# Side-chain replacements in a minibinder against FliJ

The target is the flagellar FliJ protein from Pseudomonadaceae.

Target sequence: MKHRIESLDRLALLRAGKVRDVQARLAHQADLCQRCRANIQALEQLAAASSGGASPLERDNAQRYKLTLHRALAWQRRELATFEQMRERLQAELQQARFDELRLAHVRDDQLAQWHQLQARQEQRQQDAMATQSWLRGRY

Starting binder sequence: QEKIDKKFEKVFDPGGGPSSSIAFLMKIVHSMFQLSLDTGSDEDVFDIILELISIIASVISQESSSSSKSSKKKNKKKR

This is the structural model for those sequences.
Amino acid sequence: MKHRIESLDRLALLRAGKVRDVQARLAHQADLCQRCRANIQALEQLAAASSGGASPLERDNAQRYKLTLHRALAWQRRELATFEQMRERLQAELQQARFDELRLAHVRDDQLAQWHQLQARQEQRQQDAMATQSWLRGRY
Amino acid sequence: QEKIDKKFEKVFDPGGGPSSSIAFLMKIVHSMFQLSLDTGSDEDVFDIILELISIIASVISQESSSSSKSSKKKNKKKR
């Protein structure tokens, strides 16, 4: 009886740990997405300036610079797609982990309530038995 | 990796450094480099970063040469 409640408590700790782990991983992926987006915006600003012509960075290496900016943009866009895909997977995983945690809490609360009801019934039976014994002894 | 960090520190000196366009590019390159370290990016990615650093160094070297030539003209006039 109490071993069942203790087992559910241990499982609840594991489920809470899973939620925290997924939350931490999700926060990390969100940070990667944000940093990647900031880099892309900055690179796009540089590419627009390069198209305008007279930037100092174009004077000696214009073709090389423009090519490398586009390579960097392509790289950052590929990385962002990857990070966004993982972030979406982690969001779904977190939703499932929280749902599982709530279900377990409900099961545990039900088991605890049943255990308390059984203890109250057992205590009442013991009191009834002792009252009967006292009544019988008094007859004599 | 420590040597690359030291190169960025010297290039990013705001007191006597390059134009604001070059400073902006340096910040982007630094941000991309840190991102690649945090994610363990491929060596091909480092080629892009190194190419941008090479371009920055070339522009800074050209600015240094122009300033040096200007100094030499001044010194020639003085004797």

All structures and binding outcomes described here are computed predictions rather than measurements.

## Trial 1: Glu51Asp + Gln62Arg

In the binder's third helix, Glu51 packs against target Arg64 and Thr68, forming a salt bridge with Arg64, and Gln62 hydrogen-bonds to target Asp60. One would expect the variant to bind about as tightly as the reference (the best design so far, initially the starting binder), which stays in place. Arg62 finds no steady partner, while Asp51 pairs with target Arg71, suggesting that either arginine can accommodate an acid.

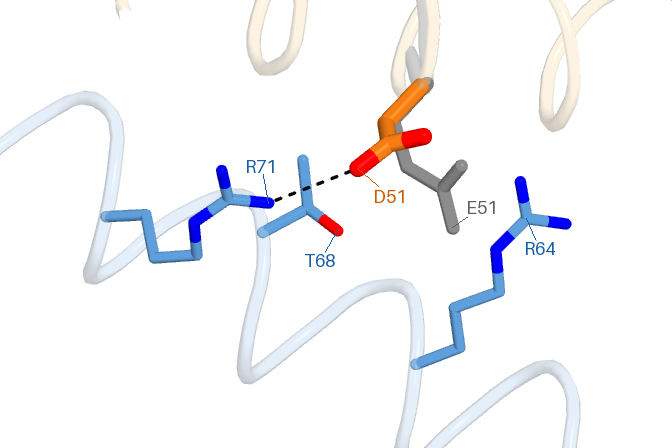
Glu51Asp with target Arg64, Thr68 and Arg71; close-ups show the old side chain in gray, the new in orange and target residues in blue. Throughout, dashed lines are the polar contacts of just the one model drawn; only those that persist from model to model count as bonds in the text.

## Trial 2: Met32Asn + Ser36Asn

In the binder's second helix, Met32 lies against target Asn39, Ala72, Trp75 and Gln76, and Ser36 against Trp75. Computationally, the variant binds far less favorably than the reference. No reliable pose emerges, perhaps because polar amides suit the surface around Trp75 poorly.

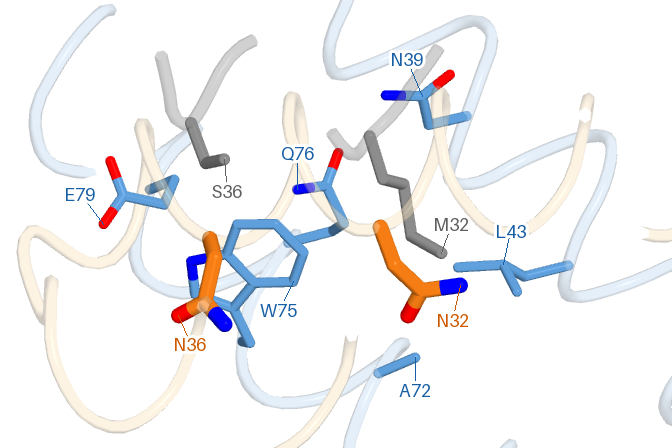
Met32Asn + Ser36Asn, overlaid on the reference pose, with target Asn39, Ala72, Trp75 and Gln76.

## Trial 3: Ser31Gly + Leu35Ile

Binder Ser31 hydrogen-bonds to target Asn39, and binder Leu35 rests on target Arg35. The variant shows much poorer predicted binding, and its placement is uncertain. Glycine removes the hydroxyl, and both replacements may weaken the helix.

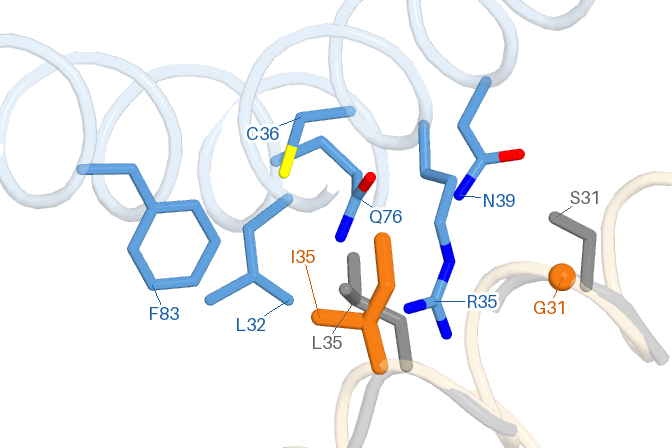
Ser31Gly + Leu35Ile with target Leu32, Arg35, Cys36 and Asn39.

## Trial 4: Ser31Thr + Ile49Val

Binder Ser31 bonds to target Asn39, while Ile49 only grazes target Trp75. Against the target, the variant is predicted to perform far worse than the reference. Thr31 keeps the hydrogen bond and Val49 loses only a marginal contact, so the contacts do not explain so large a drop.

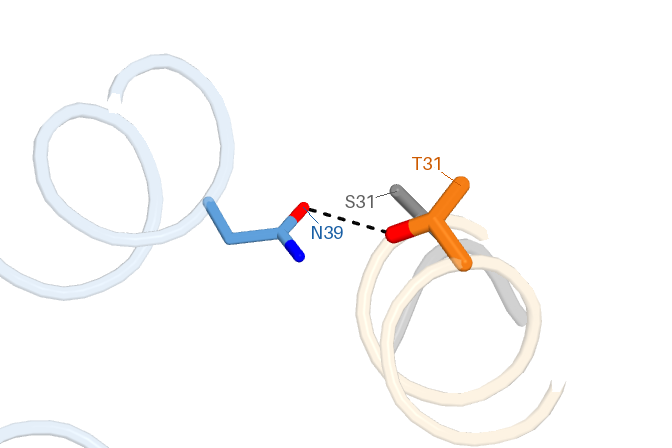
Ser31Thr with target Asn39.

## Trial 5: Ile48Val + Glu51Gln

Binder Ile48 packs against target Arg71 and Ala72, near the salt bridge from Glu51 to target Arg64. One would expect this variant to bind much more weakly than the reference. Val48 keeps both partners, while Gln51 trades the bridge for hydrogen bonds to target Thr68 and Arg71. The lost charge is a plausible cause, though the smaller valine may contribute.

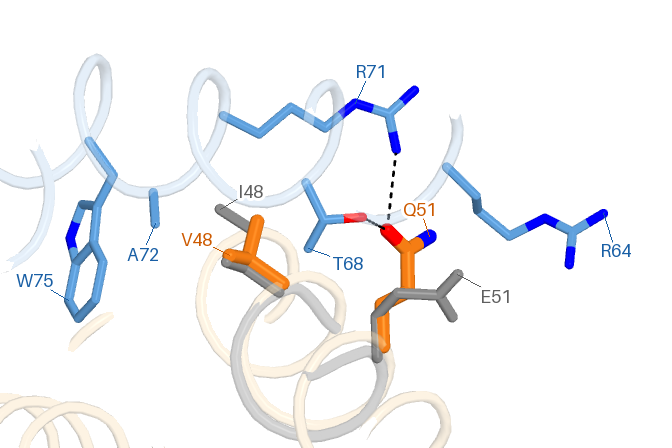
Ile48Val + Glu51Gln with target Arg64, Thr68, Arg71 and Ala72.

## Trial 6: Ile22Val + Glu51Asp

Binder Ile22 brushes target Leu57, and Glu51 contacts target Arg64 and Thr68. The variant's computed binding is comparable to that of the reference. Val22 has no steady contact, and Asp51 bridges both target Arg64 and Arg71, consistent with charge mattering more than length at position 51.

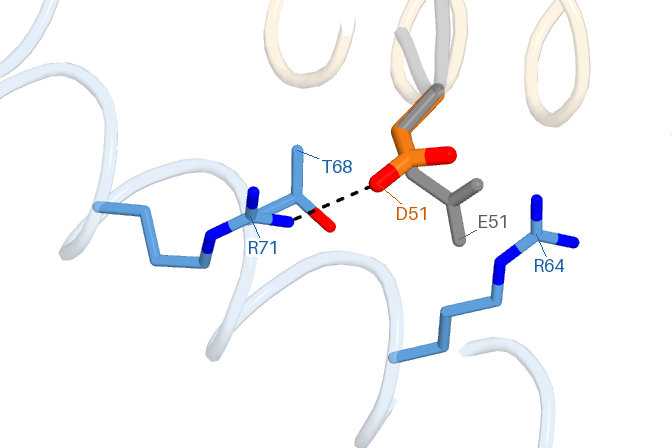
Glu51Asp with target Arg64, Thr68 and Arg71.

## Trial 7: Ser31Arg + Leu52Arg

Binder Ser31 bonds to target Asn39, and Leu52 sits against target Thr68. The variant shows far poorer predicted binding and has no dependable pose. Two long cations probably fit badly against a face already bearing several arginines.

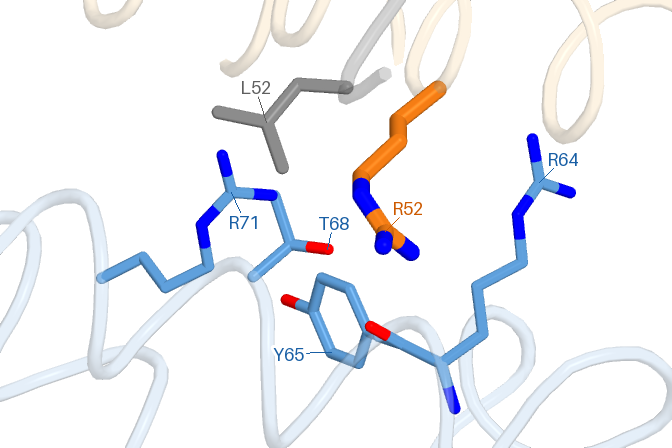
Leu52Arg, overlaid on the reference pose, with target Arg64, Tyr65, Thr68 and Arg71.

## Trial 8: Phe24Gln + Val45Ala

Binder Phe24 covers target Ala42 and Leu46, and Val45 meets target Trp75. The variant is predicted to perform better than the reference and takes its place, so both replacements carry forward. Gln24 retains only Leu46, and Ala45 still packs against Trp75. Less bulk may let the helices settle more comfortably, although neither replacement is tested alone.

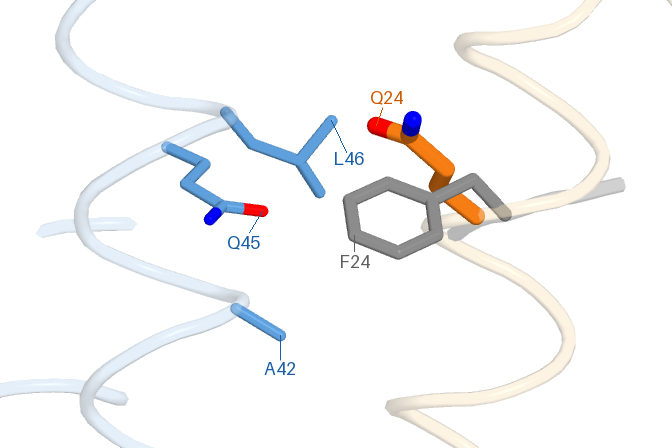
Phe24Gln with target Ala42, Gln45 and Leu46.

## Trial 9: Gln24Ile + Thr39Ile

Binder Gln24 touches target Leu46, and Thr39 touches target Leu32 and Phe83. One would expect binding about as tight as that of the reference, which is retained. Ile24 keeps Leu46 and Ile39 adds target Glu79, but binder Leu35 loses its packing against target Arg35 and Phe83. These gains and losses may cancel.

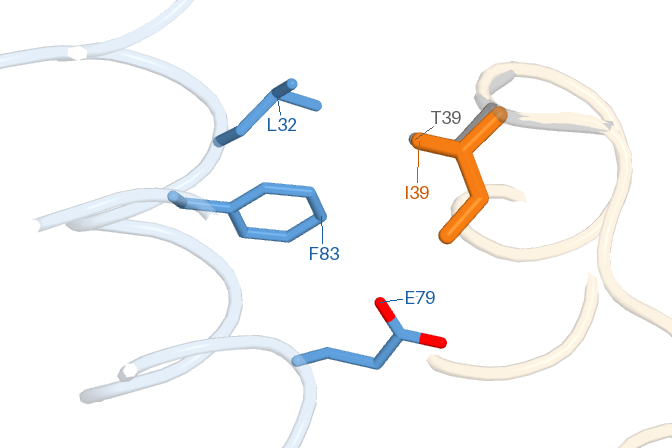
Thr39Ile with target Leu32, Glu79 and Phe83.

## Trial 10: Ile28Met + Ser54Pro

Binder Ile28 nestles against target Ala42, Leu43 and Leu46, and Ser54 hydrogen-bonds to target Arg64. Computationally, the variant binds far less favorably than the reference. The pose shifts: Met28 has no steady partner, Pro54 merely grazes target Asn39, and binder Gln24, Met32 and Leu35 lose contacts. Proline probably distorts the third helix, though the longer methionine may also fit poorly.

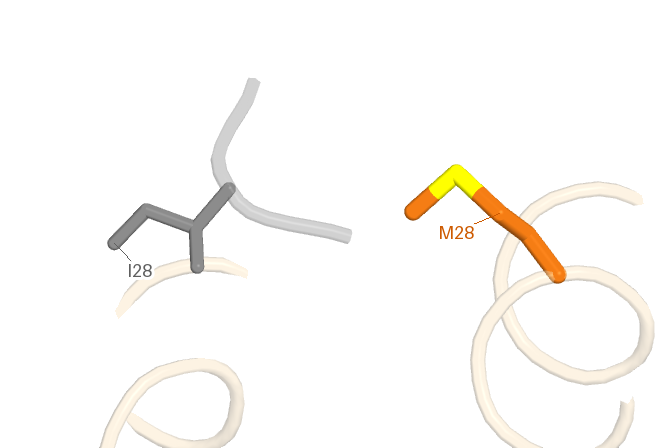
Ile28Met, with the reference binder overlaid on the variant's pose.

## Trial 11: Ile28Val + Ser36Ala

Binder Ile28 contacts target Ala42, Leu43 and Leu46, while Ser36 now only skims target Trp75. The variant shows better predicted binding and becomes the reference, keeping both replacements. Val28 packs against target Asn39, Ala42 and Leu43, Ala36 against Trp75, and binder Met32 gains target Leu43. Together, the small nonpolar side chains appear to allow a closer fit.

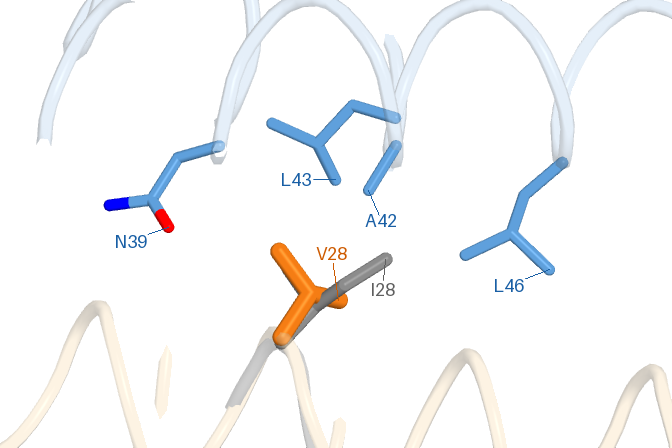
Ile28Val with target Asn39, Ala42, Leu43 and Leu46.

## Trial 12: Ser21Pro + Met32Leu

Binder Ser21 lightly touches target Leu46, and Met32 spans target Asn39, Leu43, Ala72, Trp75 and Gln76. The variant is predicted to perform on par with the reference and is not kept. Pro21 remains peripheral, while the leucine gives up Leu43 and Ala72. A shorter hydrophobic side chain seems sufficient at position 32.

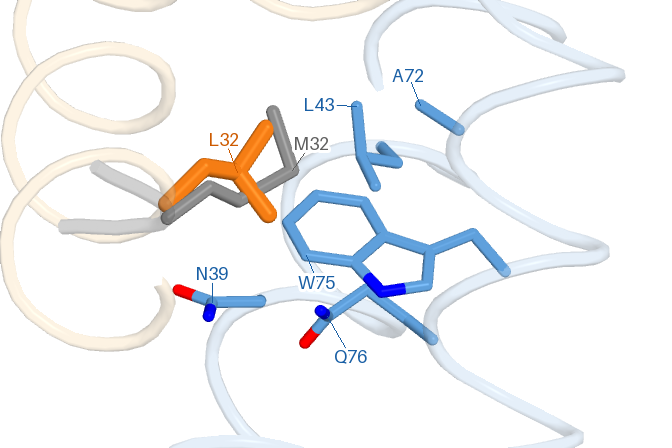
Met32Leu with target Asn39, Leu43, Ala72, Trp75 and Gln76.

## Trial 13: Leu52Phe + Gln62Arg

Binder Leu52 rests on target Thr68, and Gln62 now lacks a steady partner. One would expect this variant to bind about as tightly as the reference. Phe52 reaches target Tyr65, Thr68, Leu69 and Ala72, and Arg62 forms a salt bridge with target Asp60. The ring evidently fits, but the added contacts bring no predicted gain.

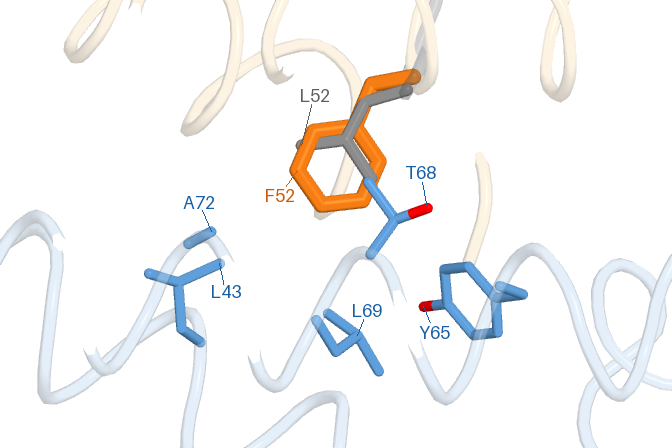
Leu52Phe with target Tyr65, Thr68, Leu69 and Ala72.

## Trial 14: Ser21Pro + Leu52Phe

Binder Ser21 grazes target Leu46, and Leu52 meets target Thr68. Computed binding is comparable to that of the reference. Pro21 still only grazes Leu46, and Phe52 makes the same broad contacts as before, again suggesting room for a ring without a need for one.

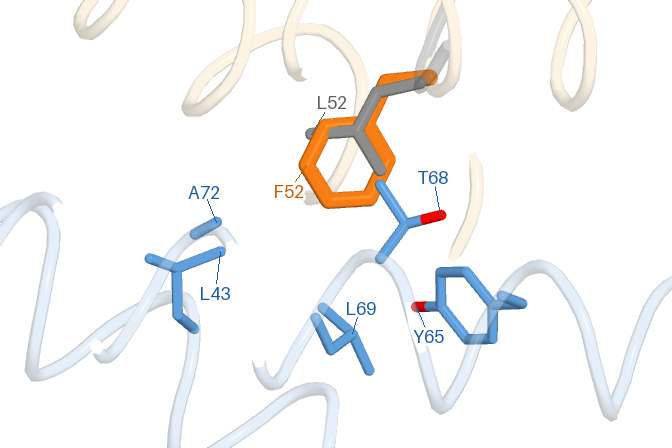
Leu52Phe with target Leu43, Tyr65, Thr68, Leu69 and Ala72.

## Trial 15: Ser21Pro + Glu51Asp

Binder Ser21 lies at the edge of target Leu46, while Glu51 bridges to target Arg64 and touches Thr68. The variant shows essentially unchanged predicted binding. Pro21 packs against target Leu57, and Asp51 pairs with target Arg71, which presumably compensates for losing Arg64.

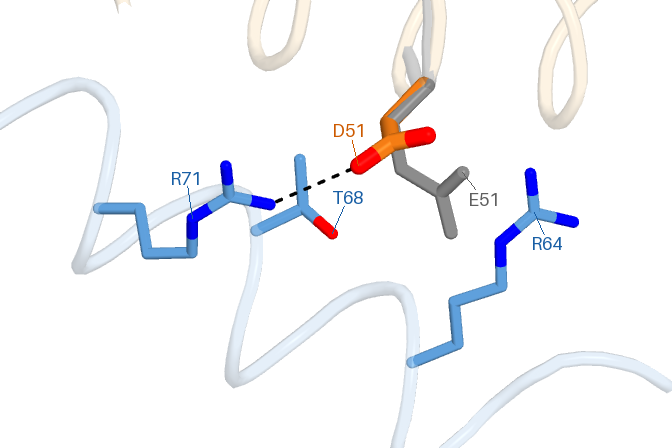
Glu51Asp with target Arg64, Thr68 and Arg71.

## Trial 16: Met32Leu + Gln34Lys

Binder Met32 occupies the target patch around Trp75, and Gln34 brushes target Arg35. The variant is predicted to perform on par with the reference. The leucine again holds target Asn39, Trp75 and Gln76, while Lys34 remains marginal, probably too exposed for its charge to matter.

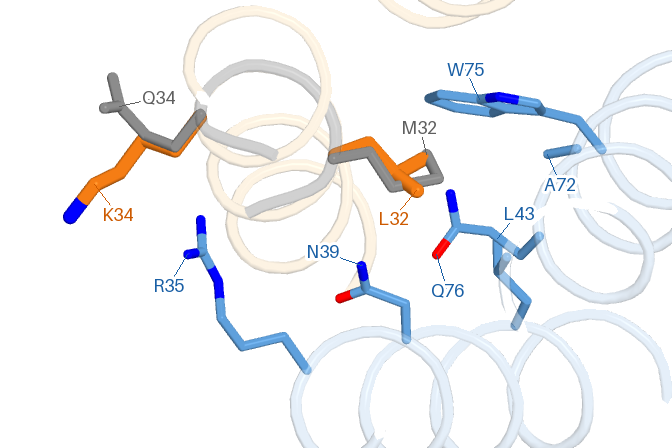
Met32Leu + Gln34Lys with target Arg35, Asn39, Trp75 and Gln76.

## Trial 17: Leu35Ile + Asp38Leu

Binder Leu35 lightly touches target Leu32, Arg35, Cys36, Asn39, Gln76 and Phe83, and Asp38 forms a salt bridge with target Arg35. One would expect far weaker binding than for the reference, and no reliable pose is found. Removing the acid is a likely cause, but Leu35Ile also accompanies the large drop in trial 3, so its branching may share responsibility.

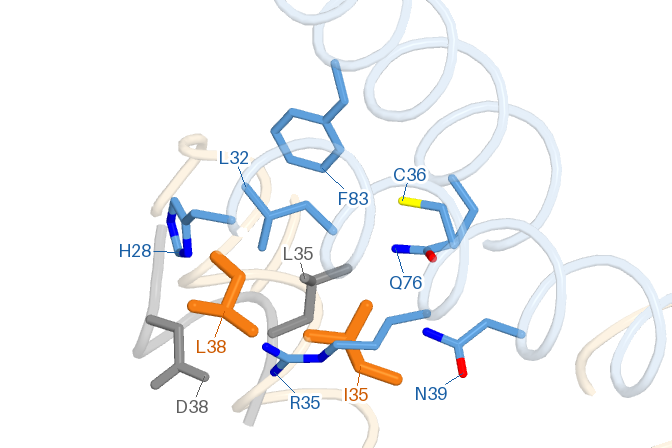
Leu35Ile + Asp38Leu, overlaid on the reference pose, with target Leu32, Arg35, Asn39 and Phe83.

## Trial 18: Ile48Ser + Ile55Tyr

Binder Ile48 packs against target Arg71, Ala72 and Trp75, and Ile55 against target Arg64 and Tyr65. Computationally, the variant binds less favorably than the reference. Ser48 only skims target Thr68 and Arg71, Tyr55 keeps just Tyr65, and binder Ser54 loses its hydrogen bond to Arg64. Thinner packing along the third helix probably accounts for the decline.

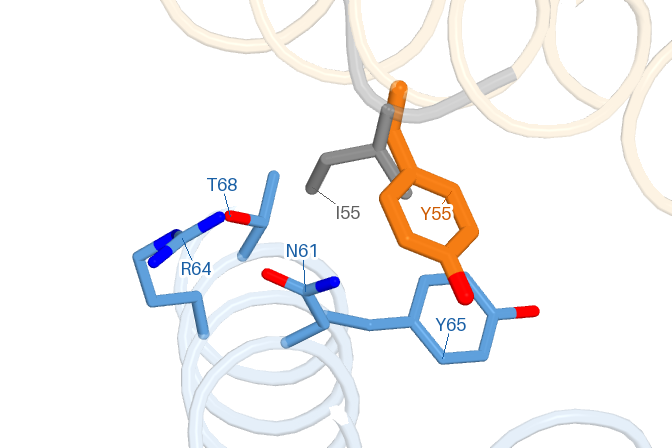
Ile55Tyr with target Asn61, Arg64, Tyr65 and Thr68.

## Trial 19: Gln34Lys + Ser66Glu

Binder Gln34 grazes target Arg35, and Ser66 has no steady partner. The variant shows about the same predicted binding as the reference. Lys34 and Glu66 only brush target Arg35 and Arg59, respectively, and both positions seem too peripheral to matter.

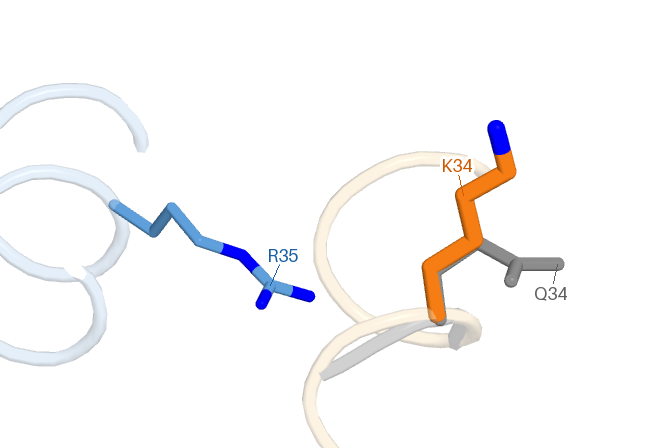
Gln34Lys with target Arg35.

## The final design and what the target favors

The best design is the reference from trial 11, carrying Phe24Gln + Ile28Val + Ser36Ala + Val45Ala. Its interface is modelled with confidence, and it is predicted to bind far better than the starting binder.

Final binder sequence: QEKIDKKFEKVFDPGGGPSSSIAQLMKVVHSMFQLALDTGSDEDAFDIILELISIIASVISQESSSSSKSSKKKNKKKR

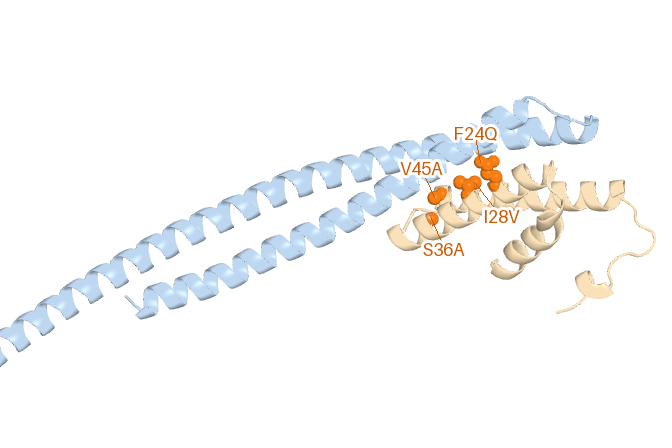
The final complex, with the target in pale blue, the binder in pale orange and side chains that differ from the start as orange spheres.

The predictions favor a compact nonpolar core on two binder helices. Val28 and methionine or leucine at position 32 cover the target surface from Asn39 and Leu43 across to Trp75. Small alanines at binder positions 36 and 45 flank that tryptophan, while Ile48, Ile49, Ile55 and leucine or phenylalanine at 52 extend the packing toward target Tyr65. Binder Leu25 and Thr39 cover the ends, at target Leu46 and Phe83.

Around this core, the predictions favor acids facing the target's arginines: binder Asp38 for Arg35, and glutamate or aspartate at 51 for Arg64 or Arg71. Binder Ser31 and Ser54 supply hydrogen bonds to target Asn39 and Arg64, and every variant that alters either fares much worse in the models.

Because all replacements come in pairs, individual effects remain inferences. With that caveat, the predictions argue against neutralizing the two acids, putting polar or cationic side chains in the core, and introducing isoleucine at binder position 35 or proline within the third helix. The replacements tried at peripheral binder positions 21, 22, 34, 62 and 66 appear tolerated but offer no predicted gain.